# A minibinder against bacterial 5-hydroxyisourate hydrolase

The binder covers a surface of bacterial 5-hydroxyisourate hydrolase made mostly of β-strands, with adjoining loops and a little helix. Leucines, valines and tyrosines supply much of it, alongside histidines and an arginine.

Target sequence: MNHRITPISLLAPLALAATPASAAEISTHVLDLARGVGGRDVPVVLSKRTPTGDWKKIASSRTDQNGRVRSFGDPTSFAPGDYRLDFDMAAYPDRAATPFFPEITVTFRITDAGGHYHVPVVVSPYGYSTYRGN

Starting binder, 63 residues: GDLDGYEIEVEVEPLSERVILARVTIRRPGGRATEYPLYLRASISDEILARQVEAFVRHILSQ

Co-folded model of the target and the binder:
């Protein structure tokens, strides 16, 4: 006689359900203002401020042929905190022979783990600017 | 062209013998205007200035 009825919850964790987690995205763009084009092959390092105040490198990339870094790897772990981009303009292939700005550093804050943080630089031999992009 | 509907204003200010500041204001259709500073060579020609401003505006609008 079969009597075993298990009212077992078939609720495998819906967490397995692969609800896609929102993750912060960090991107940048280098505009070479003198040439009117993206600054290609610029090395860019992304760092995060540690609780002791130091900077820990968490990713590195190079700008593409249009001067963009679309993503810094697979960082679903961009938790809120202070971040820093370091642009090695001295290694920029189309740089001036003696660049006045051999490196550019931009510190910014992430407050929403699901946000998109586009932090570009616009560079000329005479100055640079940055802003929070879209 | 692909900038249709946007209003772009440029104001130029000398900063030094070598550098001008171009204040570029971008107004989206129906949106707010935002001003951006560009640092450029003081001896820049009007033609080159216009090209560099256009490249910058395309950069901003492409995010």
């Amino acid at each position: 006689m079969n009597h075993r009825i298990t009212p077992i919850s078939l609720l495998a964790p819906l967490a397995l359900a692969a609800t896609p987690a929102s993750a912060a995205e960090i991107s940048t763009h280098v505009l070479d203002l003198a040439r009117g084009v993206g600054g290609r092959d610029v090395p860019v390092v992304l760092s995060k401020r540690t609780p002791t105040g130091d900077w820990k490198k968490i990713a590195s990339s190079r700008t593409d042929q249009n001067g963009r870094v679309r993503s810094f790897g697979d960082p679903t772990s961009f938790a809120p905190g202070d971040y820093r981009l370091d642009f090695d303009m001295a290694a920029y292939p189309d740089r001036a022979a003696t660049p006045f700005f051999p490196e550019i550093t931009v510190t910014f804050r992430i407050t929403d783990a699901g946000g998109h943080y586009h932090v570009p630089v616009v560079v000329s031999p005479y100055g640079y600017s940055t802003y929070r992009g879209n | 062209g692909d900038l249709d509907g946007y209003e772009i204003e440029v104001e130029v200010e000398p900063l030094s013998e070598r550098v001008i500041l171009a204040r570029v204001t971008i107004r989206r259709p129906g949106g707010r205007a935002t001003e951006y500073p560009l640092y450029l060579r003081a001896s820049i020609s009007d033609e080159i200035l216009a090209r560099q401003v256009e490249a910058f505006v395309r950069h901003i609008l492409s995010q």

All structures and outcomes here come from computation, and none from experiment.

At the start, the binder's third strand makes backbone hydrogen bonds to target S124 and S129, while its helix lies across target L31, L33 and V122 and ends near R68. Each variant is compared with the parent sequence, the best design so far, and its substitutions are carried forward only if it becomes the new parent. Substitutions always refer to the binder.

1. L38F/L40F/Q52R/A55L changes two strand leucines that rest on target L33, plus two helix residues: Q52, which touches target L33 and hydrogen-bonds to the A34 backbone, and A55, which sits against target G36. The variant is predicted to impair binding. It has no reliable pose; four larger side chains may crowd this patch, but none can be blamed individually.

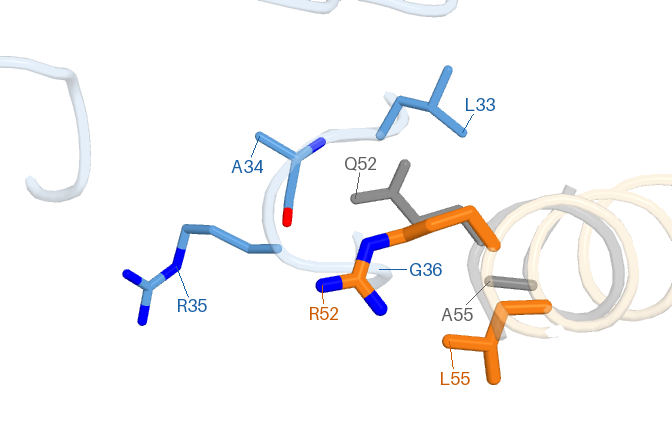
Q52R and A55L near target L33, A34, R35 and G36, with old side chains gray, new ones orange and target residues blue. In every panel, a dashed line is a polar contact in that particular model; the text counts only contacts that most of the models share.

2. R41K replaces a third-strand arginine that lies against target Y126 and hydrogen-bonds to it. Predicted binding is essentially unchanged, and the parent sequence stays. Lysine keeps the packing without the hydrogen bond, suggesting that this bond contributes little.

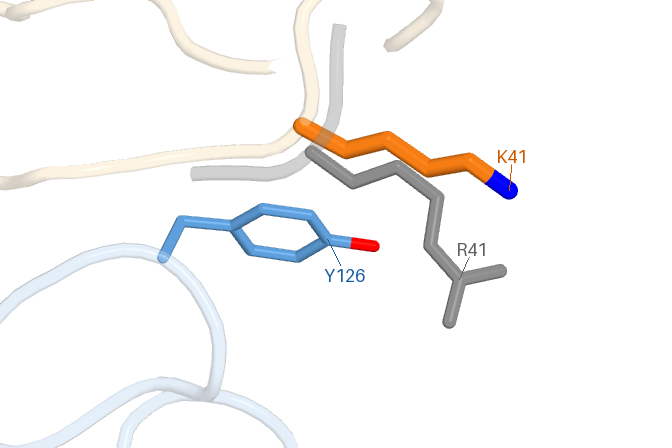
R41K beside target Y126.

3. F56R puts arginine in the helix where phenylalanine contacts target L31 and V122. This is expected to reduce affinity. The binder cannot be placed with confidence, perhaps because a long, positively charged side chain is hard to accommodate on these nonpolar residues.

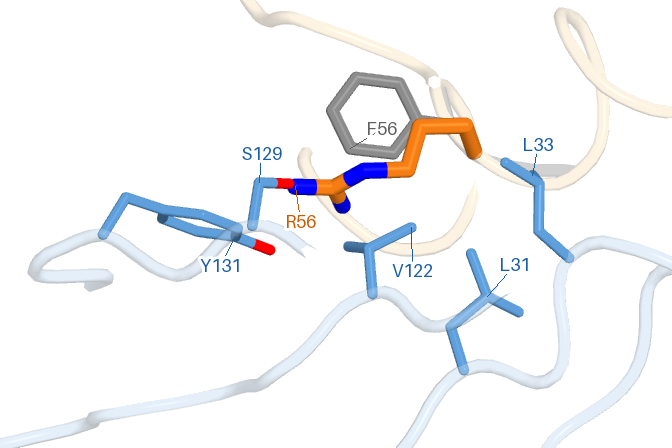
F56R, overlaid on the parent's pose, with target L31, L33, V122, S129 and Y131.

4. Y39E/R41M/S62T/Q63V alters the third strand and the C-terminus. Binder Y39 covers target G127 and Y128 and bonds through its backbone to S124, while binder R41, S62 and Q63 meet target Y126, R68 and H118, respectively. Together the substitutions are predicted to impair binding. No dependable pose emerges, and their effects cannot be separated.

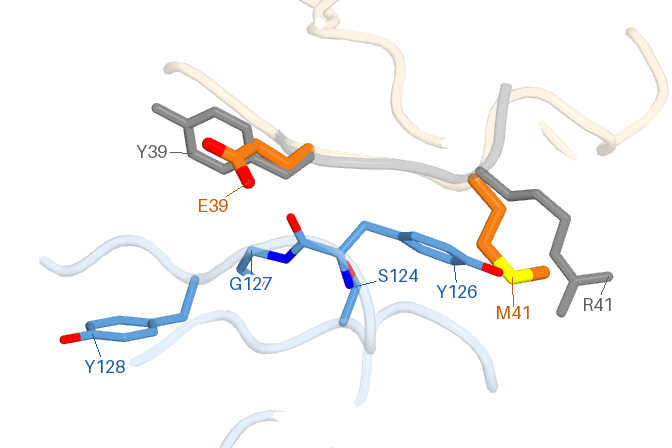
Y39E and R41M, overlaid on the parent's pose, with target S124, Y126, G127 and Y128.

5. In R18H/V19G/L40P/F56I, the binder's loop residue R18 grazes target Y126, and second-strand V19 rests against it. Binder L40 touches target L33, and F56 touches target L31 and V122. Affinity is expected to fall. The placement is uncertain; glycine and proline both tend to destabilize strands, so the fold itself may suffer.

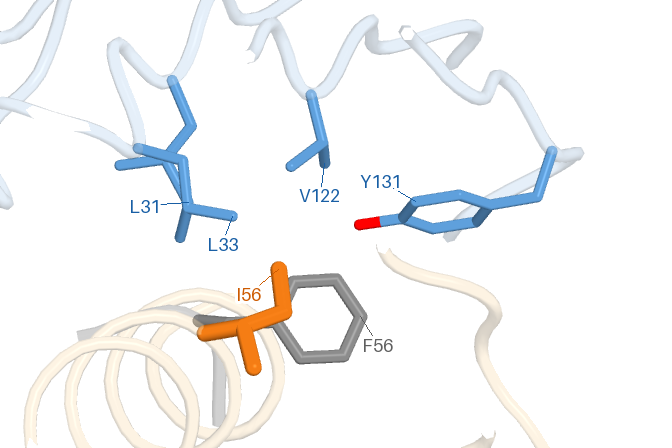
F56I with target L31, L33, V122 and Y131.

6. Y39L/L40D/Q52T/S62Y replaces the tyrosine over target G127 and Y128, two residues on target L33, and the serine bonded to target R68. The combination is predicted to impair binding. Without a trustworthy pose the cause is open, although a carboxylate beside target L33 is one plausible cost.

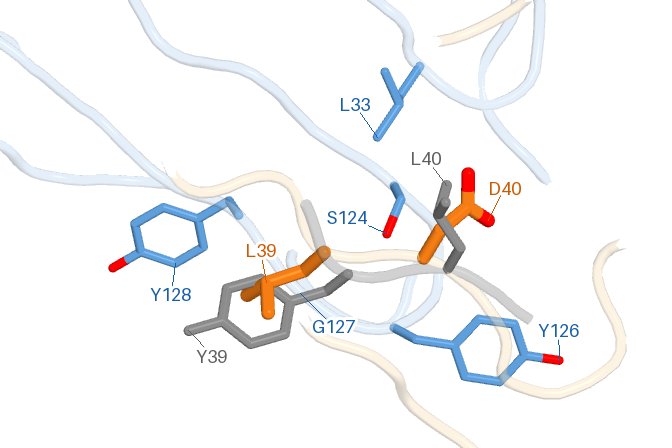
Y39L and L40D with target L33, S124, Y126, G127 and Y128.

7. Q63D changes the binder's last residue, which leans on target H118. It is predicted to improve binding, and this variant becomes the parent sequence. Aspartate keeps that contact, hydrogen-bonds to target H29 and Y131, and forms a salt bridge with target R68. A negative charge probably suits this cluster of an arginine and hydrogen-bond donors.

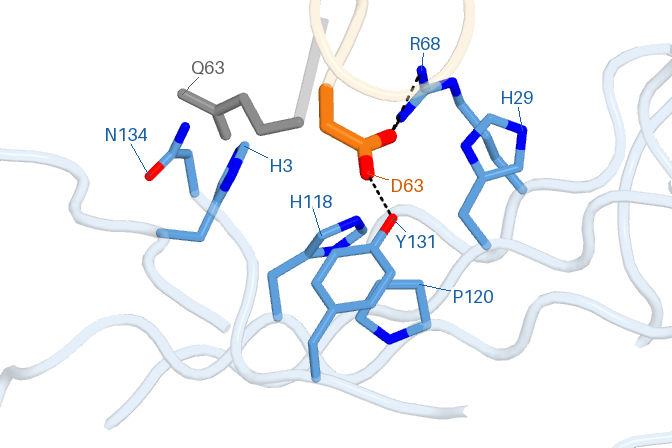
Q63D among target H29, R68, H118 and Y131.

8. L40F enlarges a third-strand leucine that contacts target L33. The substitution is expected to reduce affinity. Phenylalanine finds no additional partner, and binder S62 loses a backbone hydrogen bond to target R68, so the extra bulk may disturb how the binder sits.

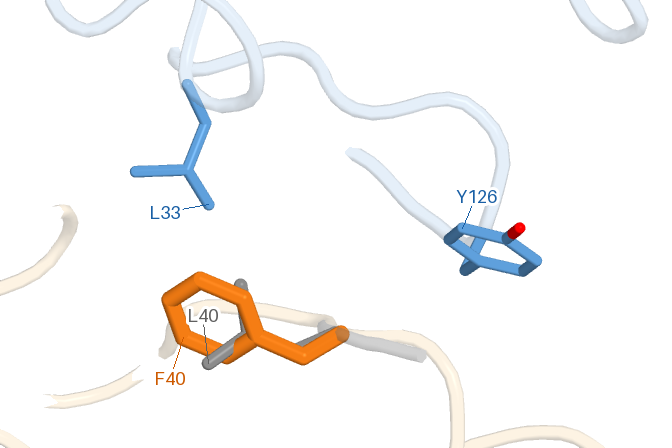
L40F with target L33 and Y126.

9. R41Y exchanges the arginine lying against target Y126 for an aromatic ring. Binding is predicted to be impaired. The tyrosine reaches target P125 as well as Y126, and target Y126 gains contact with binder R18 while losing binder Y39. That trade may be unfavorable, though the contacts do not settle it.

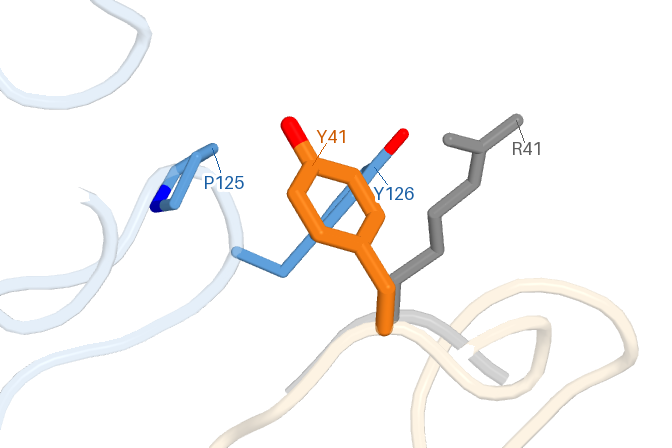
R41Y beside target P125 and Y126.

10. F56D swaps the helix phenylalanine on target L31 and V122 for a short acid. Expected affinity is about the same, so the parent sequence is retained. The pose shifts: D56 hydrogen-bonds to target S129, which loses its bond to binder P37, and binder V19 moves from target Y126 to F100 and F101. This different arrangement may compensate for the missing ring.

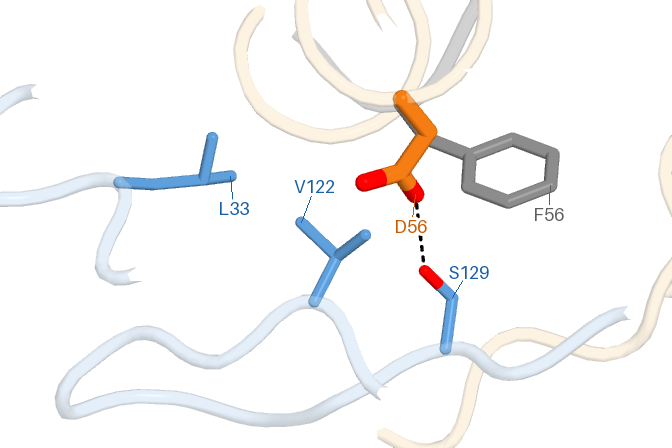
F56D with target L33, V122 and S129, the old binder overlaid on the new pose.

11. R41K, now in a binder carrying D63, again replaces the arginine against target Y126. Predicted binding holds level, and the substitution is not kept. Lysine still meets Y126, although the pose shifts and binder Q52 loses its hydrogen bond to the target A34 backbone. Either long, basic side chain seems adequate here.

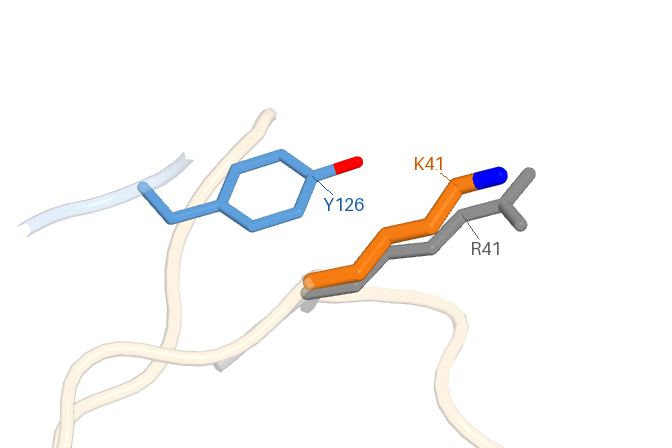
R41K next to target Y126.

12. D63F removes the terminal aspartate that engages target H29, R68, H118 and Y131. This is expected to reduce affinity. In a shifted pose, phenylalanine retains only the contact with H118, and the lost salt bridge and hydrogen bonds are the likely cost.

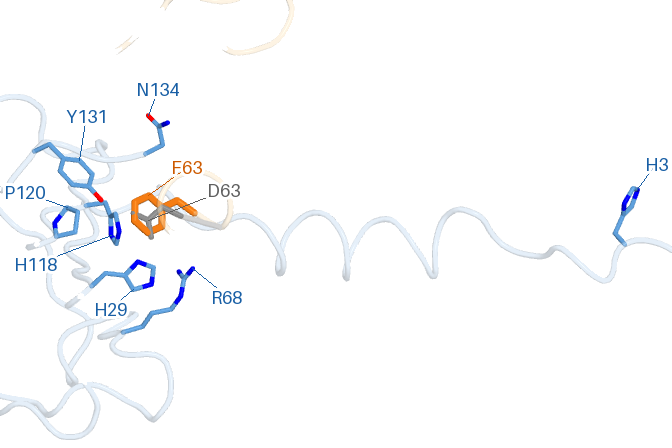
D63F among target H29, R68, H118 and Y131.

13. H59F replaces a helix histidine that lies on target H29 and L31 and hydrogen-bonds to target H29 and Y131. The variant is predicted to improve binding greatly and becomes the parent sequence. Phenylalanine gives up those bonds but contacts target V30, P120 and V122 as well as H29 and L31. A nonpolar ring appears to fill this largely hydrophobic site well enough to outweigh losses elsewhere, including binder Q52's bond to target A34.

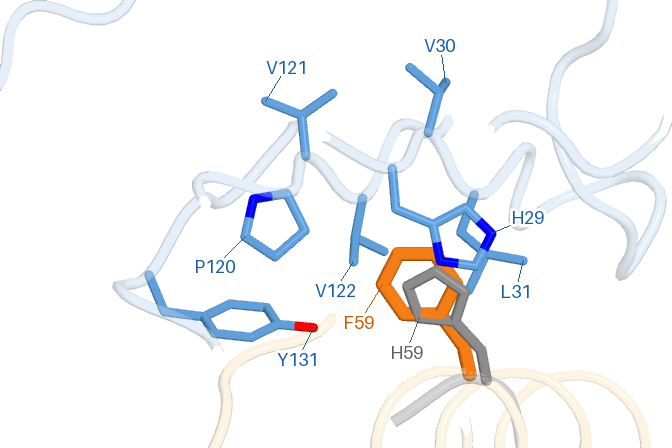
H59F with target H29, V30, L31, P120, V122 and Y131.

14. F59L substitutes leucine for the ring on target H29, V30, L31, P120 and V122. Affinity is expected to drop sharply. Leucine keeps only L31 of these, meeting target L33, G36 and V37 instead, while binder L40, A55 and F56 all lose contacts. Hydrophobicity alone seems insufficient without the ring's reach and flat shape.

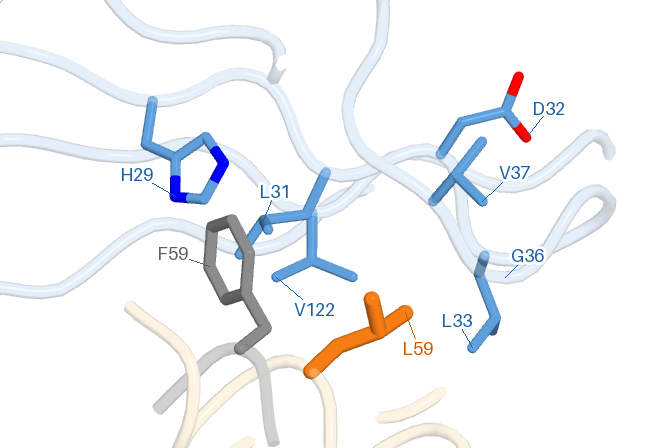
F59L with target H29, L31, L33, G36, V37 and V122.

15. F59W puts a larger ring in the same site, between target H29, V30, L31, P120 and V122. It is predicted to impair binding severely. Tryptophan keeps most of these partners, adds target Y131 and hydrogen-bonds to H29, but loses V30, and binder Q52 leaves target L33. The contacts hardly explain so large an effect; the indole may be too big to seat well.

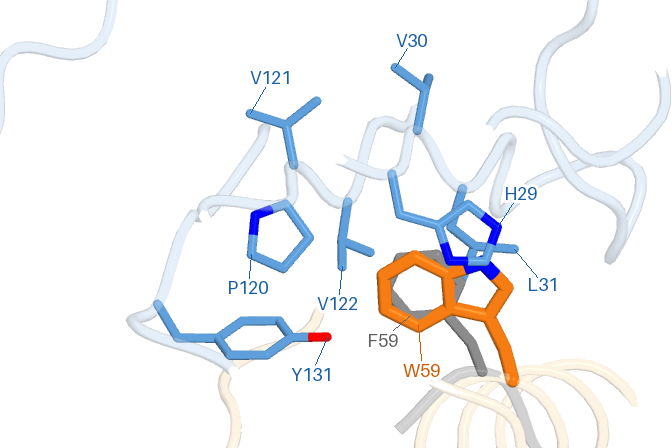
F59W with target H29, V30, L31, P120, V122 and Y131.

16. D63N neutralizes the aspartate, which in the current parent hydrogen-bonds to target H29 and H118 and pairs with target R68. The change is expected to reduce affinity. Asparagine hydrogen-bonds to all three and adds a backbone bond to target N134, but the salt bridge is gone, as is binder P37's bond to target S129. Since the two side chains are nearly the same shape, charge is probably what matters.

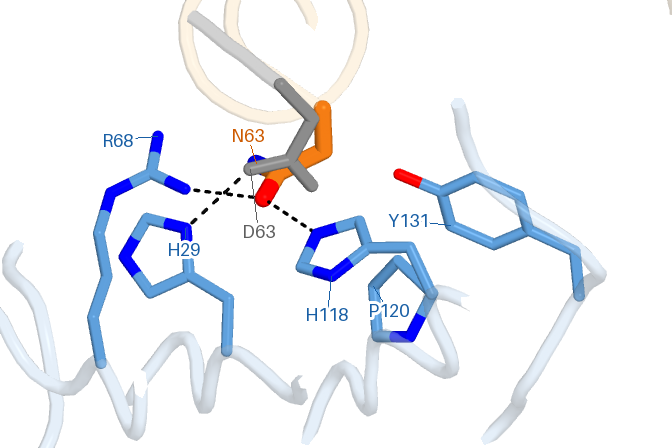
D63N among target H29, R68, H118, P120 and Y131.

17. I20L/R28D/R41K/I48A changes the arginine on target Y126 and three residues with no lasting target contact: I20 and R28 in the second strand, and I48 in the helix. The set is predicted to improve binding, and all four enter the parent sequence. K41 still rests on target Y126 and the others remain off the interface, so the contacts offer no explanation. An effect on the binder's fold or overall charge is possible, but no single substitution can be credited.

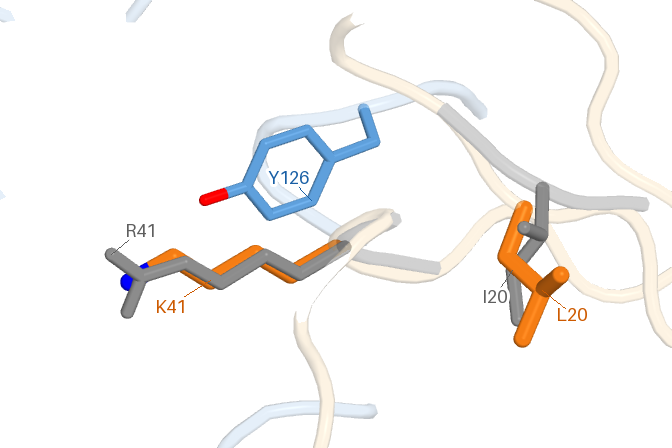
R41K and I20L, with target Y126.

18. Y39I replaces the third-strand tyrosine that spans target Y126, G127 and Y128 and bonds through its backbone to target S124. This is expected to reduce affinity substantially. Isoleucine preserves the backbone bond but otherwise touches only G127, suggesting that the broad aromatic side chain provides packing that the backbone bond cannot replace.

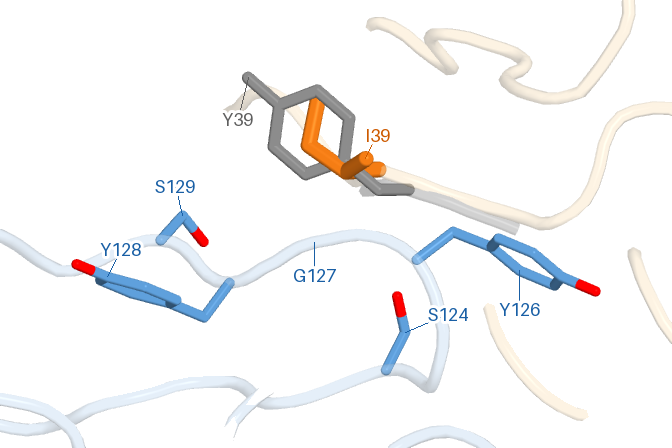
Y39I with target S124, Y126, G127, Y128 and S129.

The best design is variant 17, which carries I20L/R28D/R41K/I48A/H59F/Q63D relative to the start. It is predicted to bind far better than the starting binder, and its interface is modelled with confidence.

Final sequence: GDLDGYEIEVEVEPLSERVLLARVTIRDPGGRATEYPLYLKASISDEALARQVEAFVRFILSD

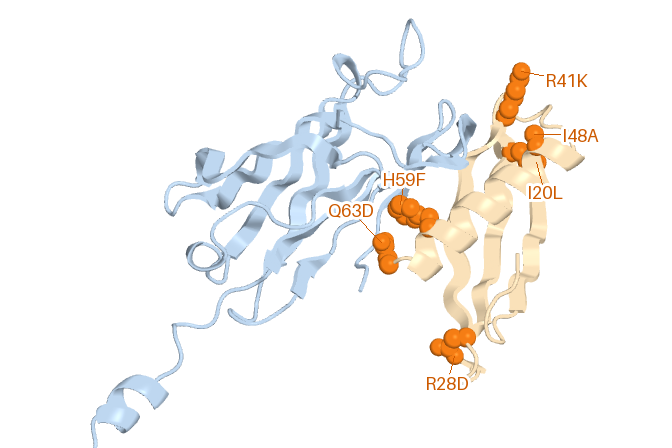
The final complex, with the target pale blue, the binder pale orange and side chains that differ from the start as orange spheres.

The predictions favor a binder with three main anchors. Position 59 prefers phenylalanine, set against target H29, V30, L31, P120 and V122; histidine, leucine and tryptophan all fare much worse. Position 63 prefers aspartate, apparently for its charge beside target R68, over glutamine, asparagine or phenylalanine. Position 39 does best with tyrosine across target Y126 to Y128, its backbone bonded to target S124.

Around these, the favored design keeps leucines at 38 and 40 on target L33, and lysine or arginine at 41 on target Y126. Binder F56 covers target L31 and V122, although aspartate is tolerated there in a shifted pose. The predictions argue against isoleucine at 39, phenylalanine at 40, tyrosine at 41, arginine at 56, and enlarging several side chains at once around target L33 and G36.